Q: The starting design is an antibody Fv against the uncharacterized protein HI_0341 from Haemophilus influenzae.

Antibody: VH: QITLKESGPTLVKPTQTLTLTCTFSGFSRRFDRGRVSWIRQPPGKALEWLASILVPDLKYNNPSLKSRLTVTKDTSKNQVVLTMTNMDPVDTATYYCARPDNKKRYYNTFDIWGQGTLVTVSS VL: DIQMTQSPSSLSTSVGDRVTITCRASQDIEYLLAWYQQKPGKAPKLLIYAASRLESGVASRFSGSGSGTDFTFTISSLQPEDVATYFCQQNFSSTSTFGQGTKLEIK

Target: MSKSYNQRQRKKLHLAEFQELGFLVNFQFAEGTAIETVDETVDRFINEVIQPNGLAYEGSGYLHWEGLVCLEKIGKCDESHRETVKKWLETNGLQQIEVSELFDIWWEYPTKVE

Predicted structure:
Amino acid sequence: MSKSYNQRQRKKLHLAEFQELGFLVNFQFAEGTAIETVDETVDRFINEVIQPNGLAYEGSGYLHWEGLVCLEKIGKCDESHRETVKKWLETNGLQQIEVSELFDIWWEYPTKVE
Amino acid sequence: QITLKESGPTLVKPTQTLTLTCTFSGFSRRFDRGRVSWIRQPPGKALEWLASILVPDLKYNNPSLKSRLTVTKDTSKNQVVLTMTNMDPVDTATYYCARPDNKKRYYNTFDIWGQGTLVTVSS
Amino acid sequence: DIQMTQSPSSLSTSVGDRVTITCRASQDIEYLLAWYQQKPGKAPKLLIYAASRLESGVASRFSGSGSGTDFTFTISSLQPEDVATYFCQQNFSSTSTFGQGTKLEIK
Repeated sequence: MSKSYNQRQRKKLHLAEFQELGFLVNFQFAEGTAIETVDETVDRFINEVIQPNGLAYEGSGYLHWEGLVCLEKIGKCDESHRETVKKWLETNGLQQIEVSELFDIWWEYPTKVE
Repeated sequence: QITLKESGPTLVKPTQTLTLTCTFSGFSRRFDRGRVSWIRQPPGKALEWLASILVPDLKYNNPSLKSRLTVTKDTSKNQVVLTMTNMDPVDTATYYCARPDNKKRYYNTFDIWGQGTLVTVSS
Repeated sequence: DIQMTQSPSSLSTSVGDRVTITCRASQDIEYLLAWYQQKPGKAPKLLIYAASRLESGVASRFSGSGSGTDFTFTISSLQPEDVATYFCQQNFSSTSTFGQGTKLEIK
């Protein structure tokens, strides 16, 4: 018999209607790209695809970027989000683009826990 | 607008376990996704990063202290808790919690700090 | 672990002087380095991130440069309120590390 949770418990635990799905995005700039160009391109990534689609991106890098895409509000990314983000990166000349499958950012994060 | 505050005992005895709580203030739905870190500073000495947590399954401990540290996050209370076992007088330090500002694109800096709490380890 | 070696450990100079502090990483951290100012009894304050980017509200006399393993922090014209300890921090890895600090005084 599975345990049932009330709405307050589901919100606290990020379950059911409070589940959040996101995906990882990795990409690279060409060798020799100046820091100013990197900054401008990442700003355009945020302003042209992330923010307009109600997404948030938590990433870092210099020439090799890694990060998480999720919704700005509580909710689930879907396949169209993955495709839209990937297409923008391809169109803007980013290299070695990797876009993961969707996962539960709270309970199924693919990175090793320490 | 976001603020952090450390709370817990200010005096512990050698071998005891220290438990410190970092409590967030401010009205932002993104609190529970933000990375939170613990950093300490012995009097007159350098800052030392202890642990970080983003979500329950994504956390990191300083490898020199790895077996002594536990960090957990309770998003319903806007709290992050550090537990450090087997305290020793050399662990006397000011303990801070800190986090990045979520509005920046470079997320691994410590933009927002608590006021710090001095923990003295003495017999 | 990435070690951060900061120099000098202390510095005494005059108002209006140019101040230079260096930080060296034990491995290539690209430009993922931050600089903090800490006044006595206070928590550190972020001044510079990504080696050279000035934090909002920070005076323009502060600057940073470098990439890879060698980084420089500069105060173009020292002011009395700049008396503090300064720390570098690598944020290239999830196991962040700090330099040992530079205590800056006015002589």

How does it sit?

A: Structures and outcomes alike are computed here, not measured by experiment. Numbering is sequential along each chain; antibody residues are marked heavy or light.

Arginines in CDR-H1 pair with target E20 and E72, while CDR-H2 rests against target W106, W107 and Y109. CDR-H3 reaches target D39 and D43 on a helix and the strands around G59 and W65. The light chain touches target D39, G61 and Y62.

Q: What happens with V to F at heavy position 55 and Y to G at heavy 107?

A: This mutant ranks far better and becomes the incumbent, the design that further replacements build on. Valine touches only target W106, whereas phenylalanine also reaches L68, I105 and Y109, probably filling that hydrophobic patch more completely. Glycine gives up tyrosine's backbone hydrogen bond to target Y57 and its contact with E58 and G59. The two replacements' contributions cannot be separated.

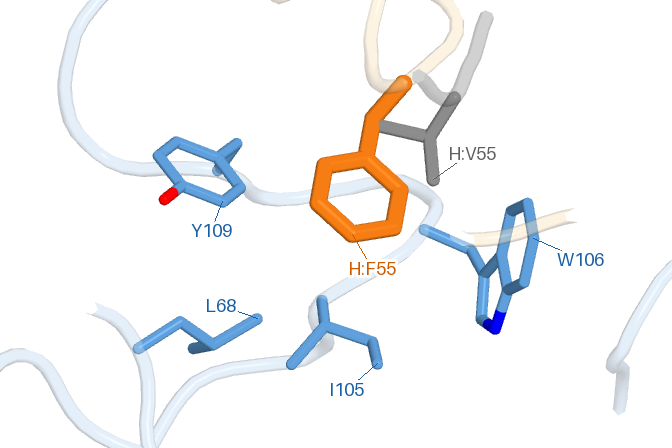
V to F at heavy 55 beside target L68, I105, W106 and Y109, with the old side chain gray, the new one orange and target residues blue. In every panel, a dashed line is a polar contact in that particular model; the text follows the consensus of the predictions, so the two can differ.

Q: What about S to F at light 52 and R to I at light 53?

A: The ranking hardly moves, so the incumbent stays. Phenylalanine meets target I35 and Y62, where serine has no steady partner. Isoleucine keeps arginine's contact with target I35 but loses the salt bridge to D39. Added nonpolar contact may offset the lost charge pair.

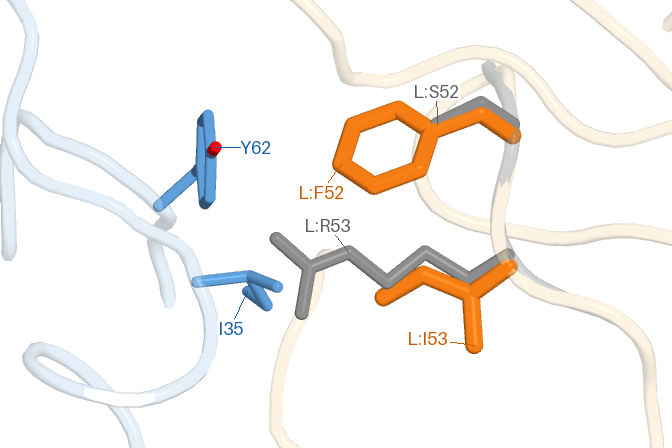
S to F at light 52 and R to I at light 53, overlaid near target I35 and Y62.

Q: And F back to V at heavy 55, with K to T at heavy 104?

A: It is predicted to bind far more weakly. Valine loses the ring's hydrophobic contacts and only grazes target E58, and the antibody shifts. Heavy 104 hardly reaches the target with either side chain, so the missing ring is the likelier cause.

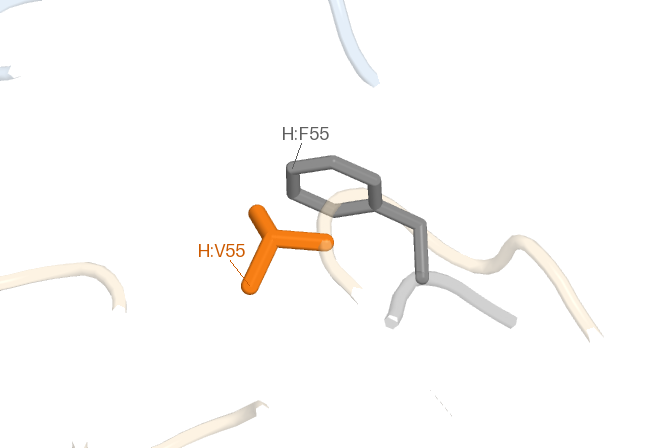
F to V at heavy 55, with the old binder overlaid on the new pose.

Q: How do R to S at heavy 30 and T to A at heavy 109 fare?

A: The mutant is inferior by the score. Serine loses arginine's faint contact with target E72, and heavy 109 has no steady partner either way. The pose shifts and light R53 leaves target I35, but the replaced residues' own contacts explain little.

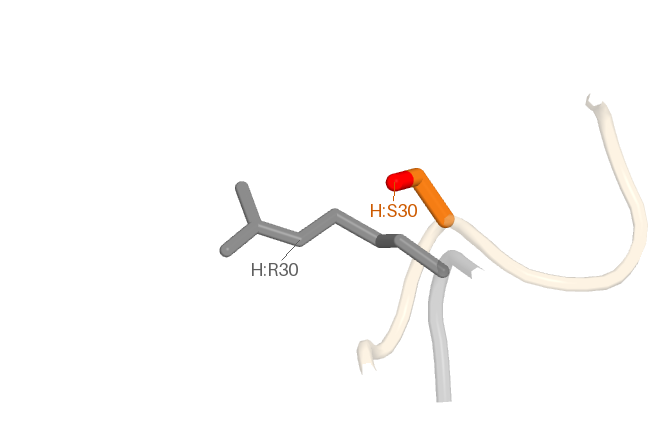
R to S at heavy 30, with the old binder overlaid on the new pose.

Q: What of P to M at heavy 56 and R to M at heavy 105?

A: The pair is computed to be highly unfavorable. In the incumbent, proline lies against target W106 and W107, while arginine contacts target V42 and W65, pairs with D43 and makes a backbone hydrogen bond to G61. The mutant cannot be placed reliably, so blaming lost rigidity or charge is conjecture.

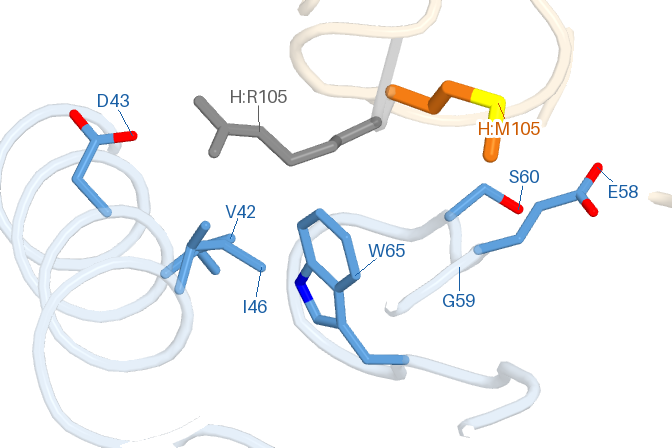
R to M at heavy 105, with target V42, D43, I46 and W65.

Q: And Y to N at heavy 60 with N to K at heavy 102?

A: Predicted binding is essentially unchanged, and neither is kept. Tyrosine only brushes target E114 and its replacement has no steady contact, nor does either residue at heavy 102. Both positions appear peripheral.

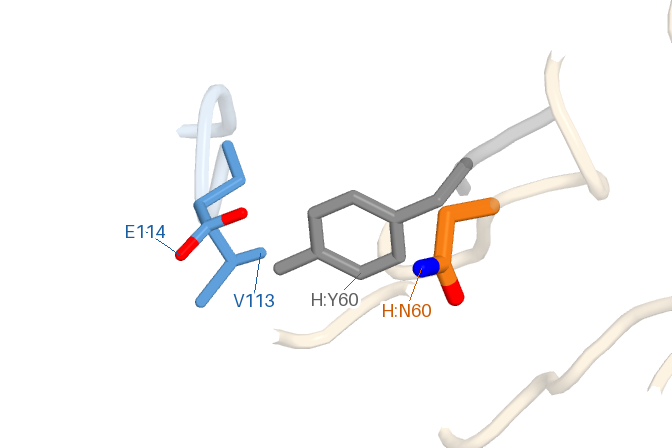
Y to N at heavy 60, near target V113 and E114.

Q: What comes of R to H at heavy 105 and Y to F at heavy 106?

A: The mutant ranks about level with the incumbent, which stays. In a shifted pose, histidine loses the salt bridge to target D43 but keeps V42, W65 and the G61 backbone bond, adding I46. Phenylalanine gives up the hydrogen bond to target D39 and gains I35 and V38. Packing along the helix may compensate for the polar losses.

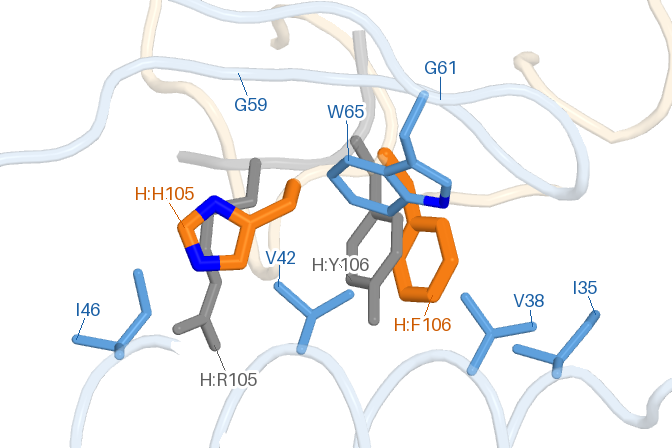
R to H at heavy 105 and Y to F at heavy 106, with target I35, V38, V42, I46 and W65.

Q: And R to Y at heavy 105 with Y to L at heavy 106?

A: This is a poorer predicted binder. The pose shifts, and the new tyrosine packs broadly, adding target I46, Y57 and G59, but lacks the D43 salt bridge. Leucine touches only target I35, abandoning D39, Y62 and W65. Since the previous mutant tolerates losing that bridge, the missing ring at heavy 106 is the stronger suspect.

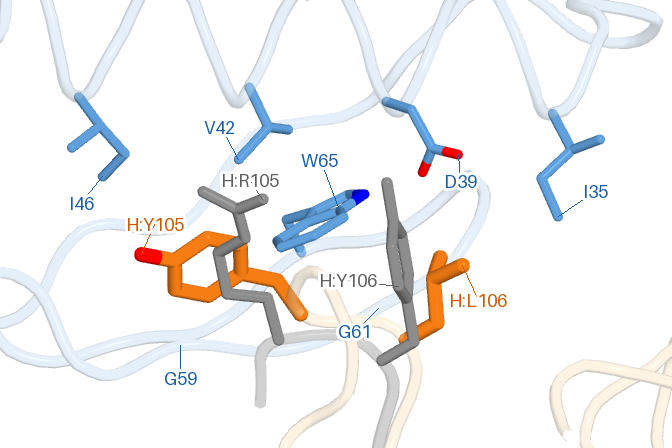
R to Y at heavy 105 and Y to L at heavy 106, with target I35, D39, V42, I46 and W65.

Q: How about R to K at heavy 33 and F to I at heavy 55?

A: It ranks worse. Lysine keeps the charge but none of arginine's contacts with target E20, C70, L71 and W106. Isoleucine touches target E58 instead of the hydrophobic patch, suggesting that nonpolar character alone is insufficient. The shifted pose also costs CDR-H3 its bonds to target D39 and D43.

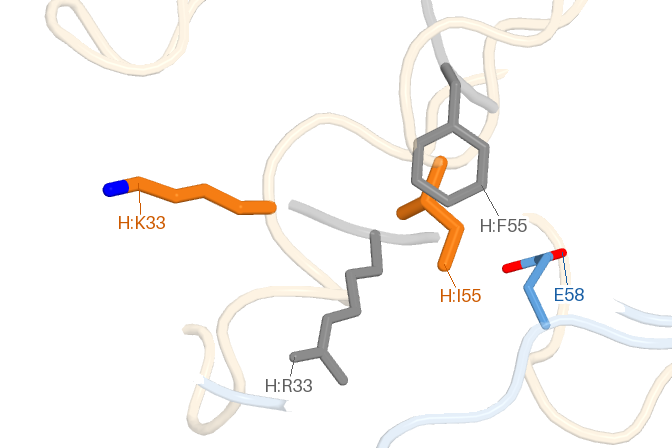
R to K at heavy 33 and F to I at heavy 55, overlaid near target E58.

Q: What do F to Y at heavy 55 and Y to W at heavy 106 do?

A: Together they are computed to be neutral, and are not carried forward. Tyrosine retains target L68, I105 and W106, losing Y109 but hydrogen bonding to E20. Tryptophan preserves the bond to target D39 and adds I35, V38 and G61. Both sites seem to accept other aromatic rings.

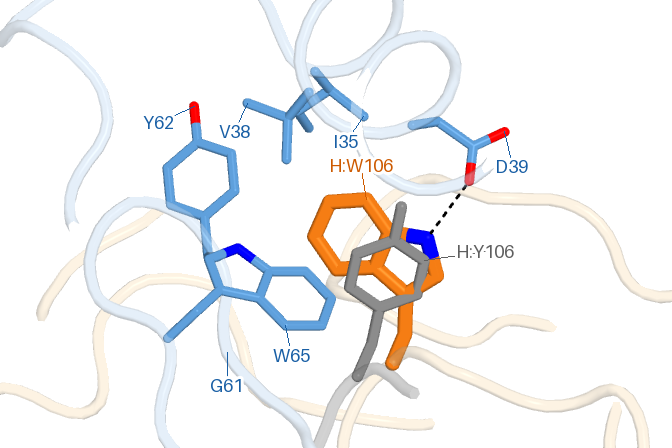
Y to W at heavy 106, among target I35, V38, D39, G61, Y62 and W65.

Q: And E to Q at light 30 with Y to R at light 31?

A: Weaker binding is predicted. Glutamine trades hydrogen bonds with target L63 and H64 for one with Y62. Arginine leaves target Y62 for I35 and a salt bridge to E36. The antibody shifts and heavy F55 loses target I105 and W106, which may outweigh the new charge pair.

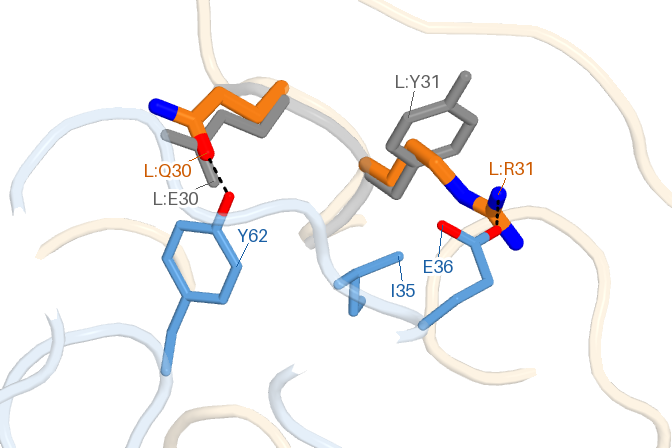
E to Q at light 30 and Y to R at light 31, overlaid near target I35, E36 and Y62.

Q: What about R to H at heavy 30 and D to Q at heavy 57?

A: The mutant is comparable by the score, so the incumbent remains. Both original residues only skim the target. Histidine lies against target E72 and K73, bonding to the E72 backbone, and glutamine reaches target W107, E108 and Y109. The contacts do not explain why these additions bring no gain.

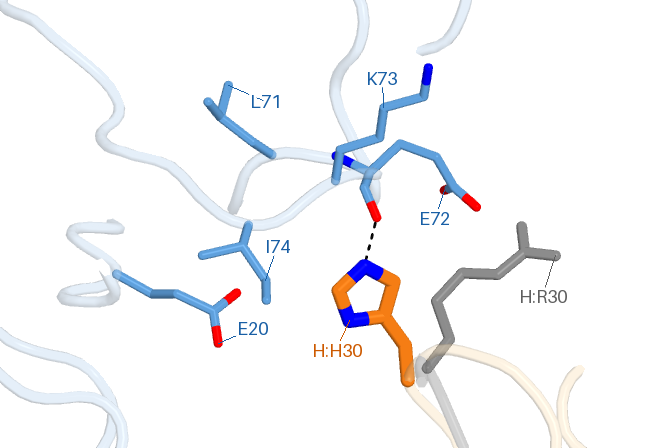
R to H at heavy 30, with target E20, L71, E72, K73 and I74.

Q: How do L to R at heavy 58 and T to L at light 95 fare?

A: This mutant is predicted to bind more tightly and becomes the incumbent. Arginine rests on target Y109 as leucine does, and light 95 has no steady contact before or after. Elsewhere, heavy D57 gains target W106, and heavy Y106 trades target W65 for I35. A cation can interact favorably with an aromatic ring, but the contacts leave the cause unclear.

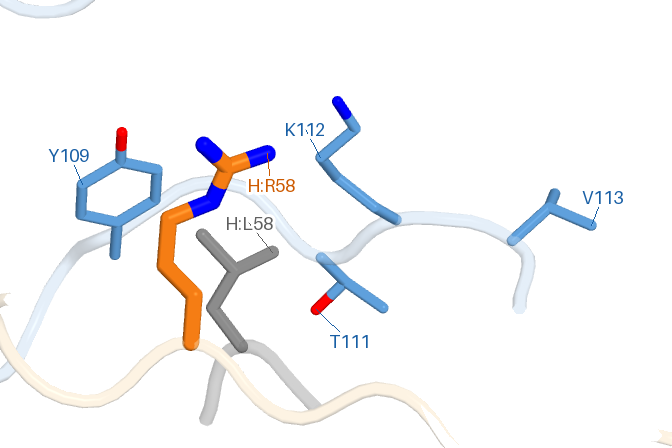
L to R at heavy 58, with target Y109, T111, K112 and V113.

Q: And R to F at heavy 30 with E to W at light 30?

A: That ranks far worse. In the current incumbent, heavy R30 pairs with target E20 and hydrogen bonds to the backbone of L71, E72 and K73, while light E30 touches target Y62. Phenylalanine cannot supply those bonds, a plausible cause, though the mutant has no dependable pose and the bulky tryptophan may also contribute.

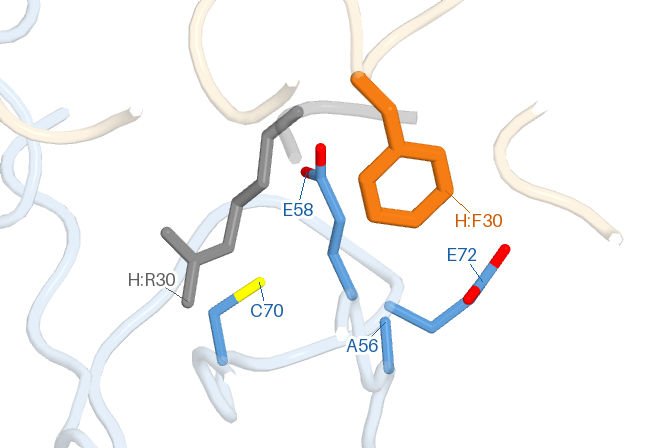
R to F at heavy 30, overlaid near target A56, E58, C70 and E72.

Q: What of G to A at heavy 34 and Y to I at light 31?

A: The result is a better predicted binder, and both replacements are kept. Isoleucine holds tyrosine's contact with target Y62 and adds I35, a suitable nonpolar partner, while heavy Y106 gains target V38. Alanine, like glycine, makes no steady contact but might stiffen its loop. Either replacement could be responsible.

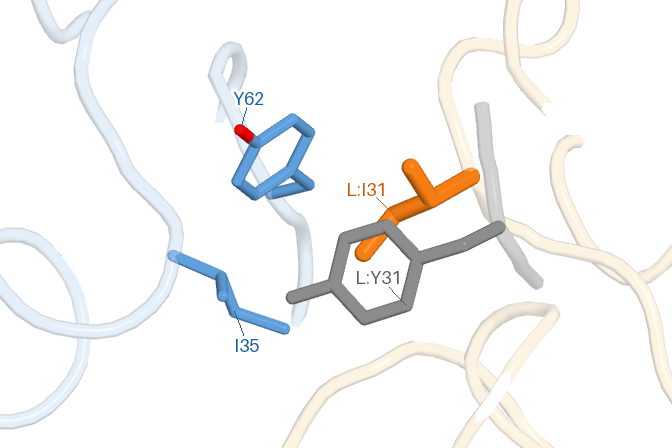
Y to I at light 31, with target I35 and Y62.

Q: What happens with Y to D at heavy 106 and L to R at light 95?

A: The mutant is far inferior by the score, and its placement is uncertain. The incumbent's tyrosine lies against target I35, V38 and Y62 and hydrogen bonds to D39. Aspartate would remove the ring and put a negative charge near that acid. This seems the likelier problem, since light L95 has no steady target contact.

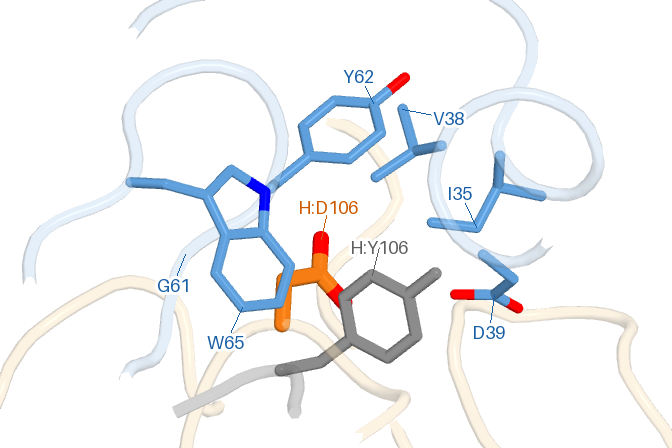
Y to D at heavy 106, among target I35, V38, D39, G61, Y62 and W65.

Q: Which design ranks best overall?

A: The incumbent, which ranks far better than the start. Its heavy chain carries G to A at 34, V to F at 55, L to R at 58 and Y to G at 107; its light chain carries Y to I at 31 and T to L at 95.

Sequence: VH: QITLKESGPTLVKPTQTLTLTCTFSGFSRRFDRARVSWIRQPPGKALEWLASILFPDRKYNNPSLKSRLTVTKDTSKNQVVLTMTNMDPVDTATYYCARPDNKKRYGNTFDIWGQGTLVTVSS VL: DIQMTQSPSSLSTSVGDRVTITCRASQDIEILLAWYQQKPGKAPKLLIYAASRLESGVASRFSGSGSGTDFTFTISSLQPEDVATYFCQQNFSSLSTFGQGTKLEIK

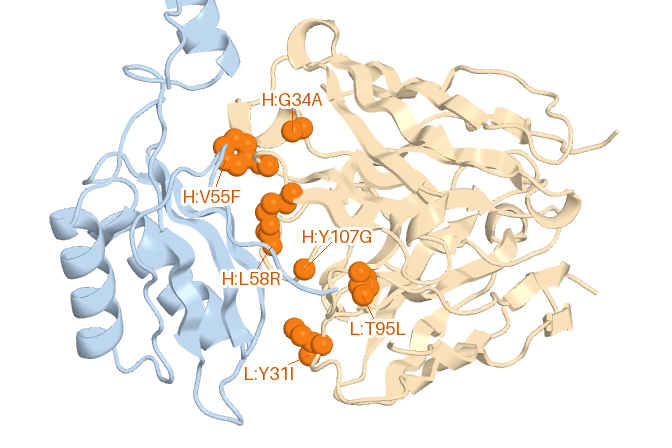
The final complex, with the target pale blue, the binder pale orange and side chains that differ from the start as orange spheres.

Q: What does this target want from a binder?

A: The predictions favor two aromatic anchors: F or Y at heavy 55 against target L68, I105 and W106, and Y, F or W at heavy 106 beside target I35, V38, D39 and Y62. Around them, the best design has heavy R30 bonding to target E20 and the L71 to K73 backbone, and heavy R105 pairing with target D39 and D43, though histidine appears tolerable at both. Heavy P56 and R58 cover target Y109, and nonpolar light I31 spans target I35 and Y62.

They disfavor aliphatic residues at either anchor, an acid at heavy 106, and replacements that draw the anchors off their patches. Extra contacts alone do not ensure a better rank. Because the replacements come in pairs, each preference at a single position remains an inference.